# Maturing a nanobody against an NlpE-like domain, one variant at a time

The target is an NlpE N-terminal domain-containing protein from Bacteroidota.

Target sequence: MKSFSKIQFFIMAIAAILFNACNNGNQPSLDGTYINHAEGEFSIADDTLEVEHVQQRHYLIHRKTGFRIKNEAGKPGKLQQESEEWKAEYDIGSMSMTENKKARVISFDPDKGVLMLENSKYQRIN

Starting nanobody: EVQLVESGGGLVQAGGSLRLSCVASGITFSSNIMAWYRQPPGNERDWVATISNGKTYYADSVKGRFTVSRDNAKNTLYLQMNSLEPEDTATYYCWDLNNDIWGQGTLVTVSS

Backbone model:
């Protein structure tokens, strides 16, 4: 549903009866940036998963983690950063992906903009 | 038991401002991701803003006009809404990502 003028929108709406807008796929877009923040006894972490559709059921997931390790007094140390790139295959029946590095399952709740990786929830911010 | 209660909604003229509050009980905000959503009449809930450990994120439609913040001592999440437009008319909800808990909402109506 792209490149329609205002007139084309009116004509299509009138001719189509009240419709749910046609979507060129059977699934919601999963692309986006998903964030998680966690603080535990030994560390503080901010984790970002950037989900990018490539083609068909194939996705790239770019993970960027920023973390600080706590000393014995619980004081956070220097910021450390890591990044990874995963290939993932989406299964529409389960609304999940399996990534290629450790075979972790990533599931989605598109209505809430939530991604789940293991026991961690990530919120979409775009 | 975790509970979120929004307040501060009301009727306001276009160009005006409102500040919404969301008071939480049974949880501590300090490390949680908290968000504001809104549901315009007859439409789905839309994401508005998120705060995570002092970092803030905004939907494009509200950037520069809305500011999310929190006061951990009062266990309260805020949404400062400036330069309001009629399209901002909606019921506004706060949401706790980790507990998956919504408030009951507060209605904002922006008249021309």
């Amino acid at each position: 549903m792209k490149s329609f003028s205002k007139i084309q929108f009116f004509i299509m709406a009138i001719a189509a009866i009240l419709f749910n807008a046609c979507n060129n796929g059977n699934q919601p877009s999963l692309d986006g940036t998903y964030i998680n923040h966690a603080e535990g006894e030994f560390s503080i972490a901010d984790d970002t998963l950037e989900v990018e559709h490539v083609q068909q059921r194939h996705y790239l997931i770019h993970r960027k983690t920023g973390f600080r390790i706590k000393n014995e007094a619980g004081k956070p140390g220097k910021l450390q950063q890591e990044s990874e790139e995963w290939k993932a295959e989406y299964d529409i029946g389960s609304m999940s992906m399996t990534e290629n590095k450790k075979a972790r399952v990533i599931s989605f709740d598109p209505d809430k903009g939530v991604l789940m990786l293991e026991n961690s929830k990530y919120q979409r911010i775009n | 038991e975790v509970q979120l209660v929004e307040s501060g909604g009301g009727l306001v003229q276009a160009g005006g401002s409102l500040r919404l509050s969301c008071v939480a009980s049974g949880i501590t905000f300090s490390s949680n991701i908290m968000a504001w959503y809104r549901q315009p009449p007859g439409n789905e809930r839309d994401w508005v803003a998120t705060i995570s450990n002092g970092k803030t994120y905004y939907a494009d439609s509200v950037k520069g006009r809305f500011t999310v913040s929190r006061d951990n001592a009062k266990n309260t999440l805020y949404l400062q809404m400036n330069s309001l437009e009629p399209e901002d008319t909606a019921t506004y909800y706060c949401w706790d990502l980790n507990n998956d808990i919504w408030g009951q909402g507060t209605l904002v109506t922006v008249s021309s």

Every structure and binding effect described here is inferred by computation; none has been observed in an experiment. Residues are numbered sequentially along each chain, not by an antibody scheme.

## CDR2 and CDR3 at His37 and Lys121

The first variant puts valine in place of Asn53 in CDR2 and aspartate in place of Leu97 in CDR3. Together, the substitutions are computed to be strongly unfavorable, so the starting design stays the best so far. Asn53 had packed against the target's His37, and Leu97 against the target's Lys121 and Gln123; the model no longer places either new residue reliably. Aspartate gives up leucine's nonpolar surface, which may matter, but the pair leaves the blame unassigned.

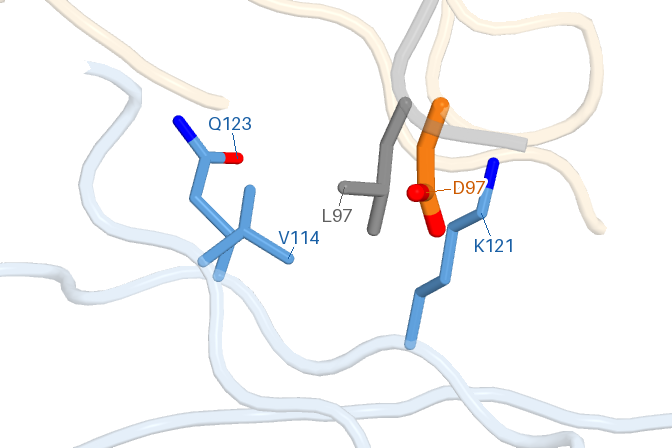
Aspartate in place of the nanobody's Leu97 (old side chain gray, new one orange), with the target's Val114, Lys121 and Gln123 in blue. Dashes in these pictures mark polar contacts in a single prediction; some don't hold up in repeat predictions, and the text doesn't count them.

## The CDR2 loop around Asp46

Next come aspartate in place of Gly54 and phenylalanine in place of Lys55, neighbors in CDR2. This pair is computed to be favorable and becomes the best design so far. Neither original residue had a steady contact with the target. Now Asp54 forms a salt bridge with the target's Arg68, packs on Leu79 and hydrogen-bonds through its backbone to Asp46, though its own negative charge sits close to that aspartate. Phe55 lies against the target's Asp46, Lys64, Thr65, Gly66 and Gln81. The whole pose shifts too: the nanobody's Tyr37 trades its hydrogen bonds to Lys112 and Gln123 for one to the backbone of Ile125. The new contacts plausibly explain the gain, but not how the two substitutions share it.

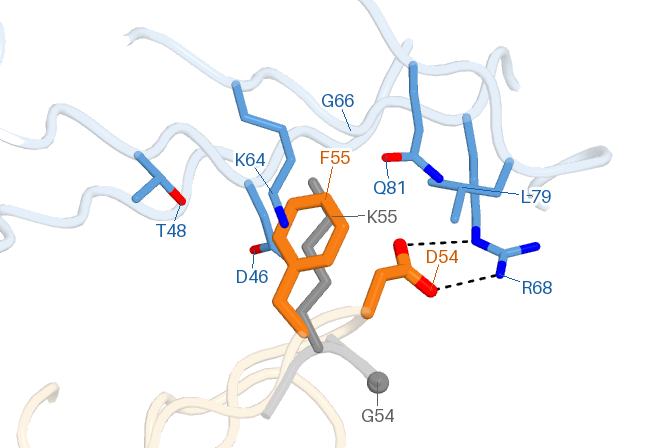
Aspartate in place of Gly54 and phenylalanine in place of Lys55, with the target's Asp46, Thr48, Lys64, Gly66, Arg68, Leu79 and Gln81.

From this design, phenylalanine in place of Tyr57 is computed to be strongly unfavorable, and is not kept. Tyr57, at the far end of CDR2, packs on the target's Thr33, Ile35, Thr48 and Ile125 and hydrogen-bonds to Thr48. Phenylalanine keeps all of that packing and loses only the hydrogen bond, along with small changes at neighboring residues. The missing hydroxyl may contribute, but it seems a thin explanation for so large a drop.

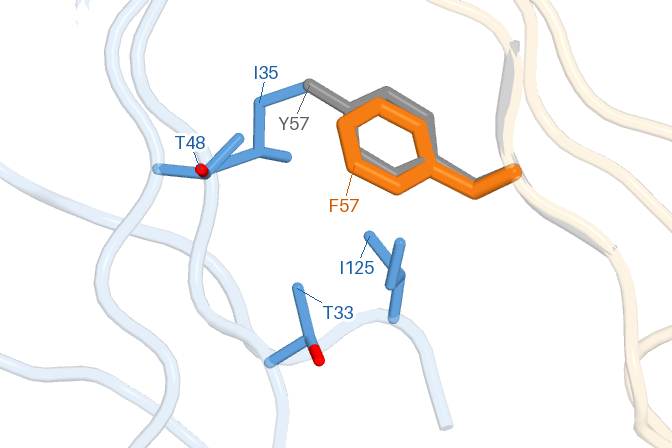
Phenylalanine in place of Tyr57, with the target's Thr33, Ile35, Thr48 and Ile125.

Lysine in place of Ser52 follows. It too is computed to be strongly unfavorable, leaving the best design unchanged. Ser52 is a small residue that hydrogen-bonds to the target's Asp46. Opposite charge might have been expected to help here, yet the model finds no dependable position for the lysine; its much greater length may be the problem.

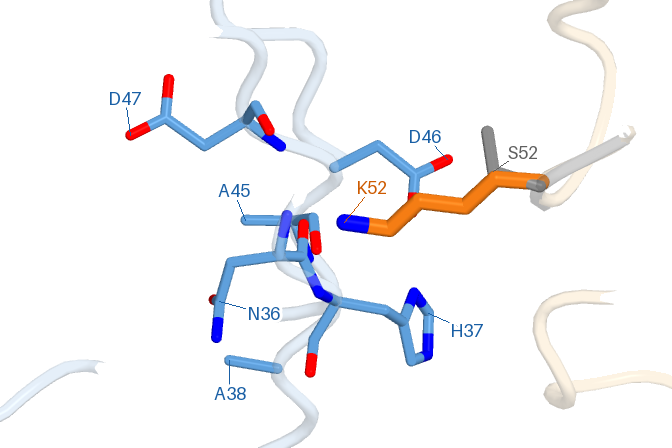
Lysine in place of Ser52, with the target's Asn36, His37, Ala38, Ala45, Asp46 and Asp47.

One position along, lysine in place of Asn53 is likewise computed to be strongly unfavorable and is dropped. Asn53 packs on the target's His37, and its backbone hydrogen-bonds to Asp46. With lysine the modelled placement becomes unreliable. The old contacts do not show why, since a positive charge near Asp46 could have been an advantage.

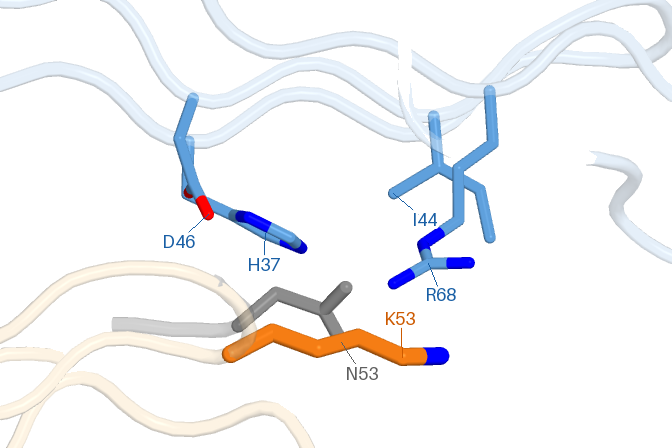
Lysine in place of Asn53, with the target's His37, Ile44, Asp46 and Arg68.

At position 55, leucine in place of Phe55 is computed to be strongly unfavorable, so phenylalanine remains. The aromatic ring had rested on the target's Asp46, Lys64, Thr65, Gly66 and Gln81, and no trustworthy arrangement replaces it. Leucine is also nonpolar, which suggests that the broad, flat ring matters here, not greasiness alone.

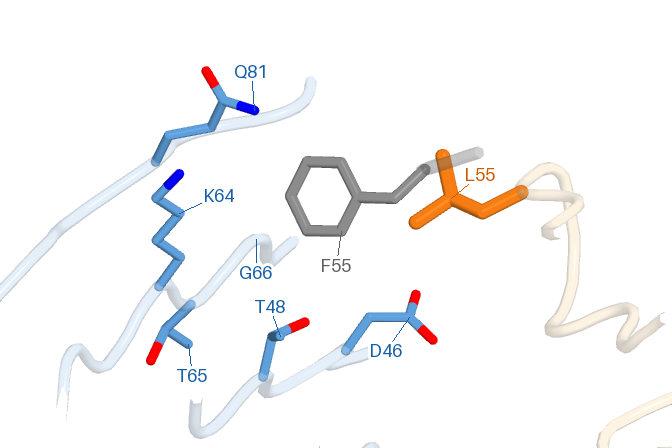
Leucine in place of Phe55, with the target's Asp46, Thr48, Lys64, Thr65, Gly66 and Gln81.

Another variant combines glycine in place of Asn53 with phenylalanine in place of Tyr57. The combination is computed to be strongly unfavorable and is set aside. Glycine, having no side chain, leaves only faint contact with the target's His37 and Asp46, while Phe57 again keeps the packing but not the hydrogen bond to Thr48. Asp54 also loses its backbone hydrogen bond to Asp46 and its packing on Leu79. Because the change at 57 fared just as poorly alone, glycine's own share stays unknown.

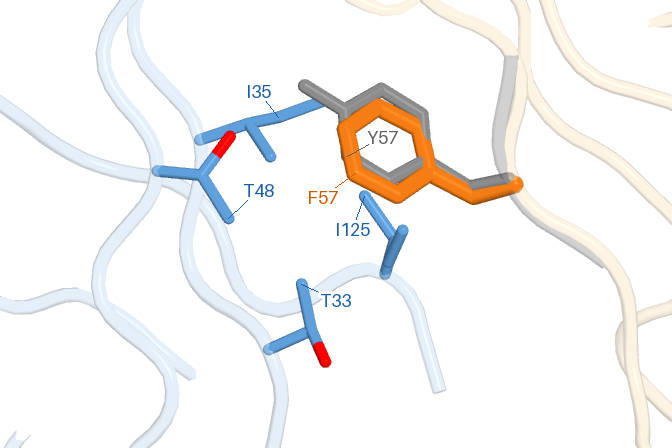
Phenylalanine in place of Tyr57, from the variant that also changes Asn53, with the target's Thr33, Ile35, Thr48 and Ile125.

Glutamate in place of Thr50, at the start of CDR2, is computed to be strongly unfavorable and goes no further. Thr50 packs on the target's Ile125, and the model cannot position the glutamate with confidence. A likely reason is that a charged side chain gains nothing from a nonpolar isoleucine.

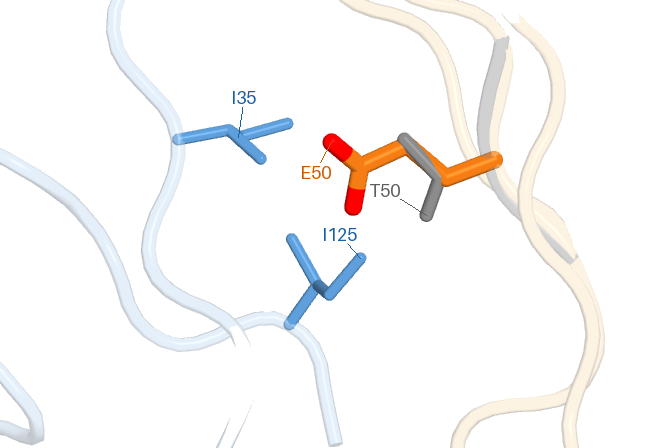
Glutamate in place of Thr50, with the target's Ile35 and Ile125.

Serine in place of Asp54 is computed to be neither favorable nor unfavorable to any clear degree, so Asp54 stays. Serine gives up the salt bridge with the target's Arg68 and the packing on Leu79. It keeps the backbone hydrogen bond to Asp46, adds a side-chain one, and packs on Asp46 and Gly66. Removing a negative charge from beside Asp46 may offset the lost salt bridge.

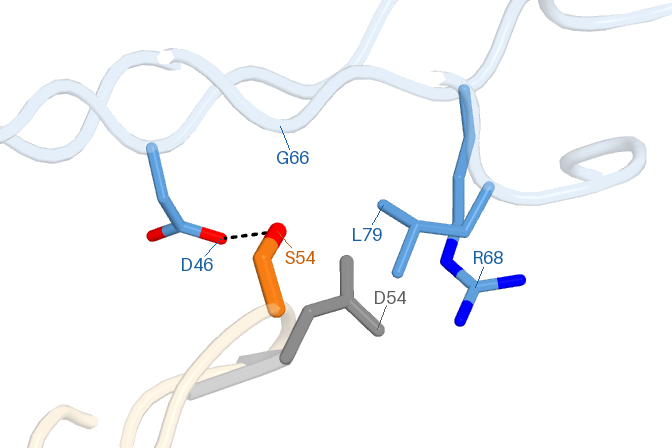
Serine in place of Asp54, with the target's Asp46, Gly66, Arg68 and Leu79.

## CDR1 and its CDR2 neighbors

Valine in place of Ser31, in CDR1, is computed to be about neutral, and the best design so far keeps its serine. Both side chains make only glancing contact with the target's His37 and Glu39, which fits the lack of effect.

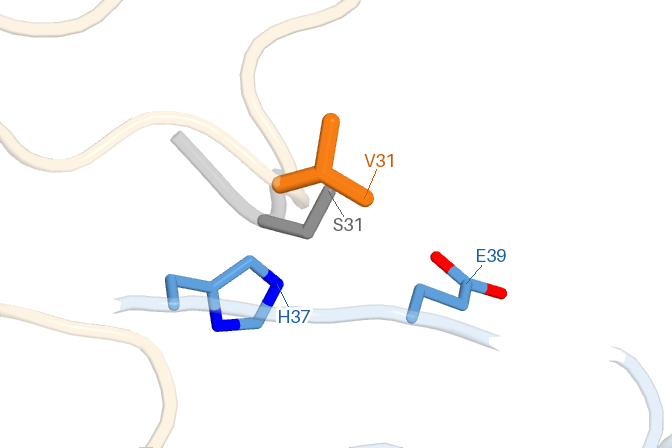
Valine in place of Ser31, with the target's His37 and Glu39.

The next variant carries leucine in place of Phe55 and glutamate in place of Tyr57. The two are computed to be strongly unfavorable, and neither is adopted. The nanobody settles in a different pose, where Leu55 packs on the target's Gln80 and Glu57 on Phe67 and Gln80, so the former contacts of both positions are gone. Leucine at 55 was already poor alone; what glutamate adds cannot be separated.

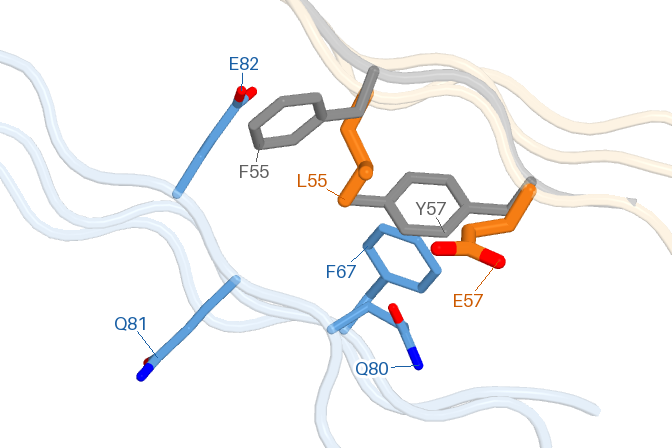
Leucine in place of Phe55 and glutamate in place of Tyr57, with the target's Phe67, Gln80, Gln81 and Glu82.

Glutamate in place of Ser31 is then paired with methionine in place of Phe55. This variant is computed to be strongly unfavorable, so both original residues remain. Neither newcomer is placed reliably. Methionine lacks the aromatic ring, and glutamate would bring negative charge toward the target's Glu39; either could hurt, and the pair does not say which does.

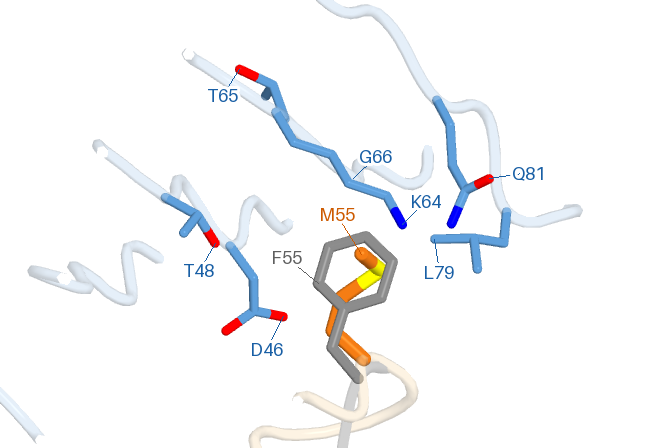
Methionine in place of Phe55, with the target's Asp46, Thr48, Lys64, Thr65, Gly66, Leu79 and Gln81.

Methionine in place of Thr50 and tyrosine in place of Ser52 are tried together. They are computed to be strongly unfavorable, and the best design so far stands. Thr50's packing on the target's Ile125 and Ser52's hydrogen bond to Asp46 both give way to an uncertain placement. Each new side chain is much larger than the old, so crowding is possible, from either one.

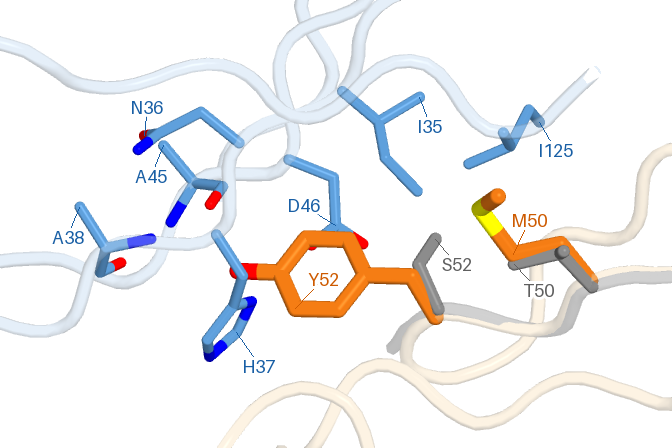
Methionine in place of Thr50 and tyrosine in place of Ser52, with the target's Ile35, Asn36, His37, Ala38, Ala45, Asp46 and Ile125.

## CDR3 at position 100

Glutamate in place of Asp100, in CDR3, is computed to be favorable and becomes the best design so far. It keeps the negative charge on a slightly longer side chain. Yet neither residue holds a steady contact with the target in this pose. Elsewhere, Ser31 now packs on the target's His37, while Tyr37 loses its hydrogen bond to the backbone of Ile125. These contacts do not explain the gain.

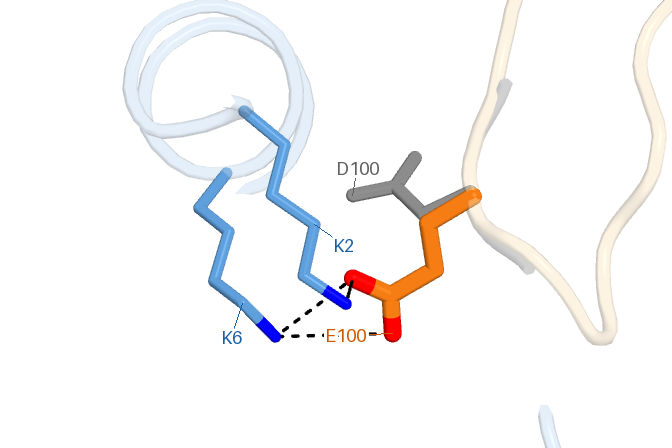
Glutamate in place of Asp100, with the target's Lys2 and Lys6.

## CDR2 from His37 to Ile125

On this new background, leucine in place of Ser52 is computed to be strongly unfavorable and is not carried forward. Leucine cannot make serine's hydrogen bond to the target's Asp46, and it is bulkier. Its modelled position is not dependable.

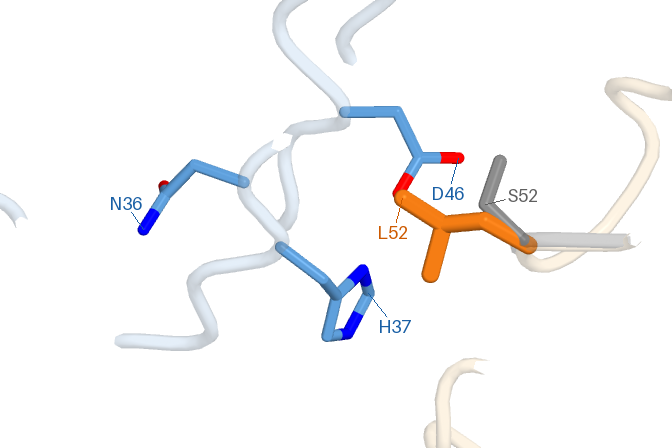
Leucine in place of Ser52, with the target's Asn36, His37 and Asp46.

Tyrosine in place of Asn53 is computed to be favorable, and it becomes the best design so far. The backbone hydrogen bond to the target's Asp46 and the packing on His37 both persist, and the larger side chain now also reaches Ile44. That added aromatic and nonpolar contact is a reasonable source of the gain, though Ser31 loses its packing on His37.

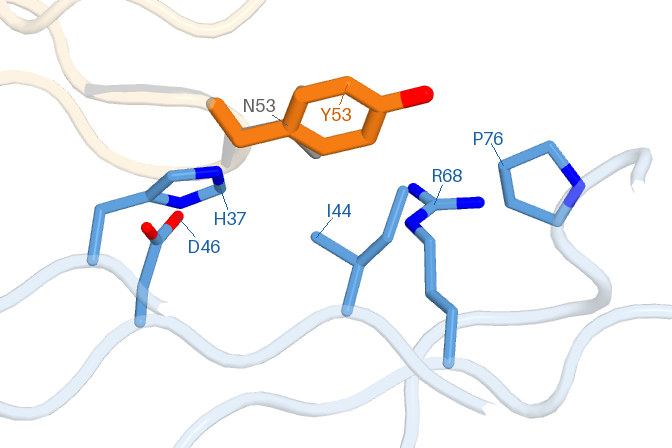
Tyrosine in place of Asn53, with the target's His37, Ile44, Asp46, Arg68 and Pro76.

Leucine in place of Ile33, in CDR1, comes with glutamate in place of Tyr57. Together they are computed to be strongly unfavorable and are rejected. Ile33 had packed on the target's Ile35 and His37, and Tyr57 on Thr33, Ile35, Thr48 and Ile125; both replacements are left without a reliable position. A charge among these largely nonpolar contacts is a plausible culprit, but the effect of leucine at 33 is not isolated.

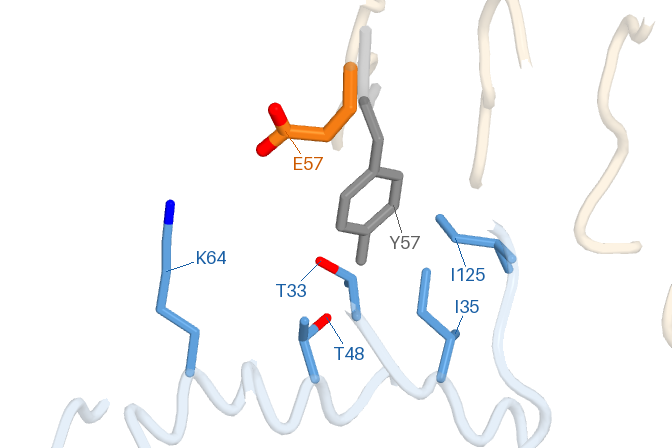
Glutamate in place of Tyr57, with the target's Thr33, Ile35, Thr48, Lys64 and Ile125.

Leucine in place of Tyr57 is computed to be close to neutral, so the tyrosine is retained. Leucine packs only on the target's Ile125, losing Thr33, Ile35 and the hydrogen bond to Thr48. In partial exchange, Tyr37 regains its hydrogen bond to the backbone of Ile125 and Phe55 packs on Thr48. Such shifts may compensate, but they do not settle why phenylalanine fared so much worse in an earlier background.

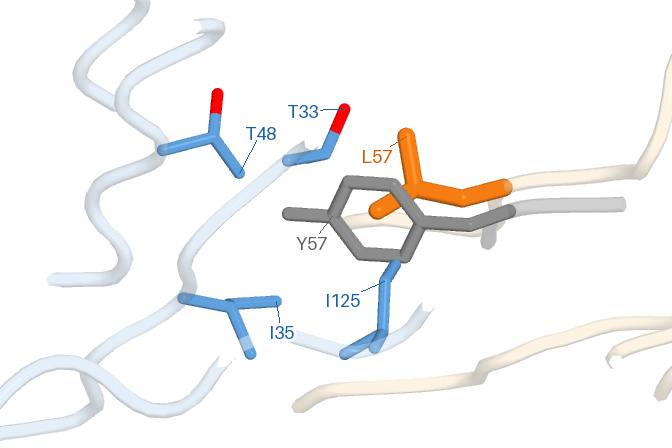
Leucine in place of Tyr57, with the target's Thr33, Ile35, Thr48 and Ile125.

The overall best design therefore carries Tyr53, Asp54, Phe55 and Glu100, and is computed to be far more favorable than the starting nanobody.

Final nanobody: EVQLVESGGGLVQAGGSLRLSCVASGITFSSNIMAWYRQPPGNERDWVATISYDFTYYADSVKGRFTVSRDNAKNTLYLQMNSLEPEDTATYYCWDLNNEIWGQGTLVTVSS

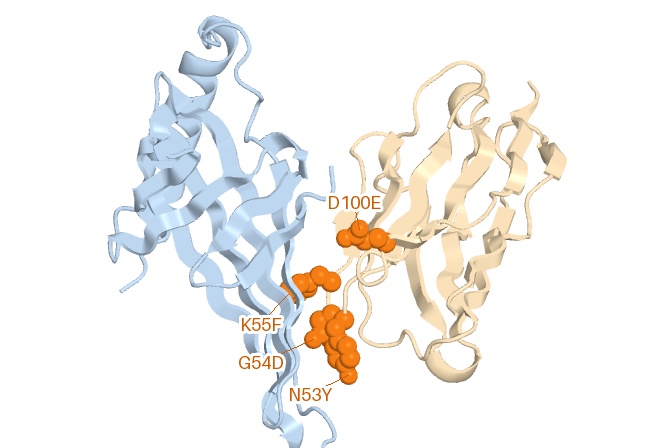
The whole final complex, with the target in pale blue, the nanobody in pale orange and the side chains that differ from the start as orange spheres.

## What this target wants from a binder

The predictions favor a binder that leads with CDR2. Position 55 wants an aromatic side chain against the target's Asp46, Lys64, Gly66 and Gln81: leucine fails alone, and methionine fails in company. Position 53 favors tyrosine, which reaches the target's His37 and Ile44, whereas lysine is poorly tolerated. Position 52 is best left as a small serine beside Asp46, since every larger replacement tried there fares badly, one of them alongside another change.

At position 54, aspartate and serine look interchangeable. Position 50 suits threonine against Ile125, and a charge there is best avoided. Position 57 is less clear: tyrosine is the safe choice, leucine seems tolerated, phenylalanine does not, and glutamate appears only in failed pairs. In CDR1, Ile33 supplies nonpolar packing on Ile35 and His37, while position 31 accepts serine or valine. In CDR3, Leu97 packs on Gln123, and aspartate there is suspect but untested alone. Glutamate at 100 is favored for reasons the contacts do not reveal.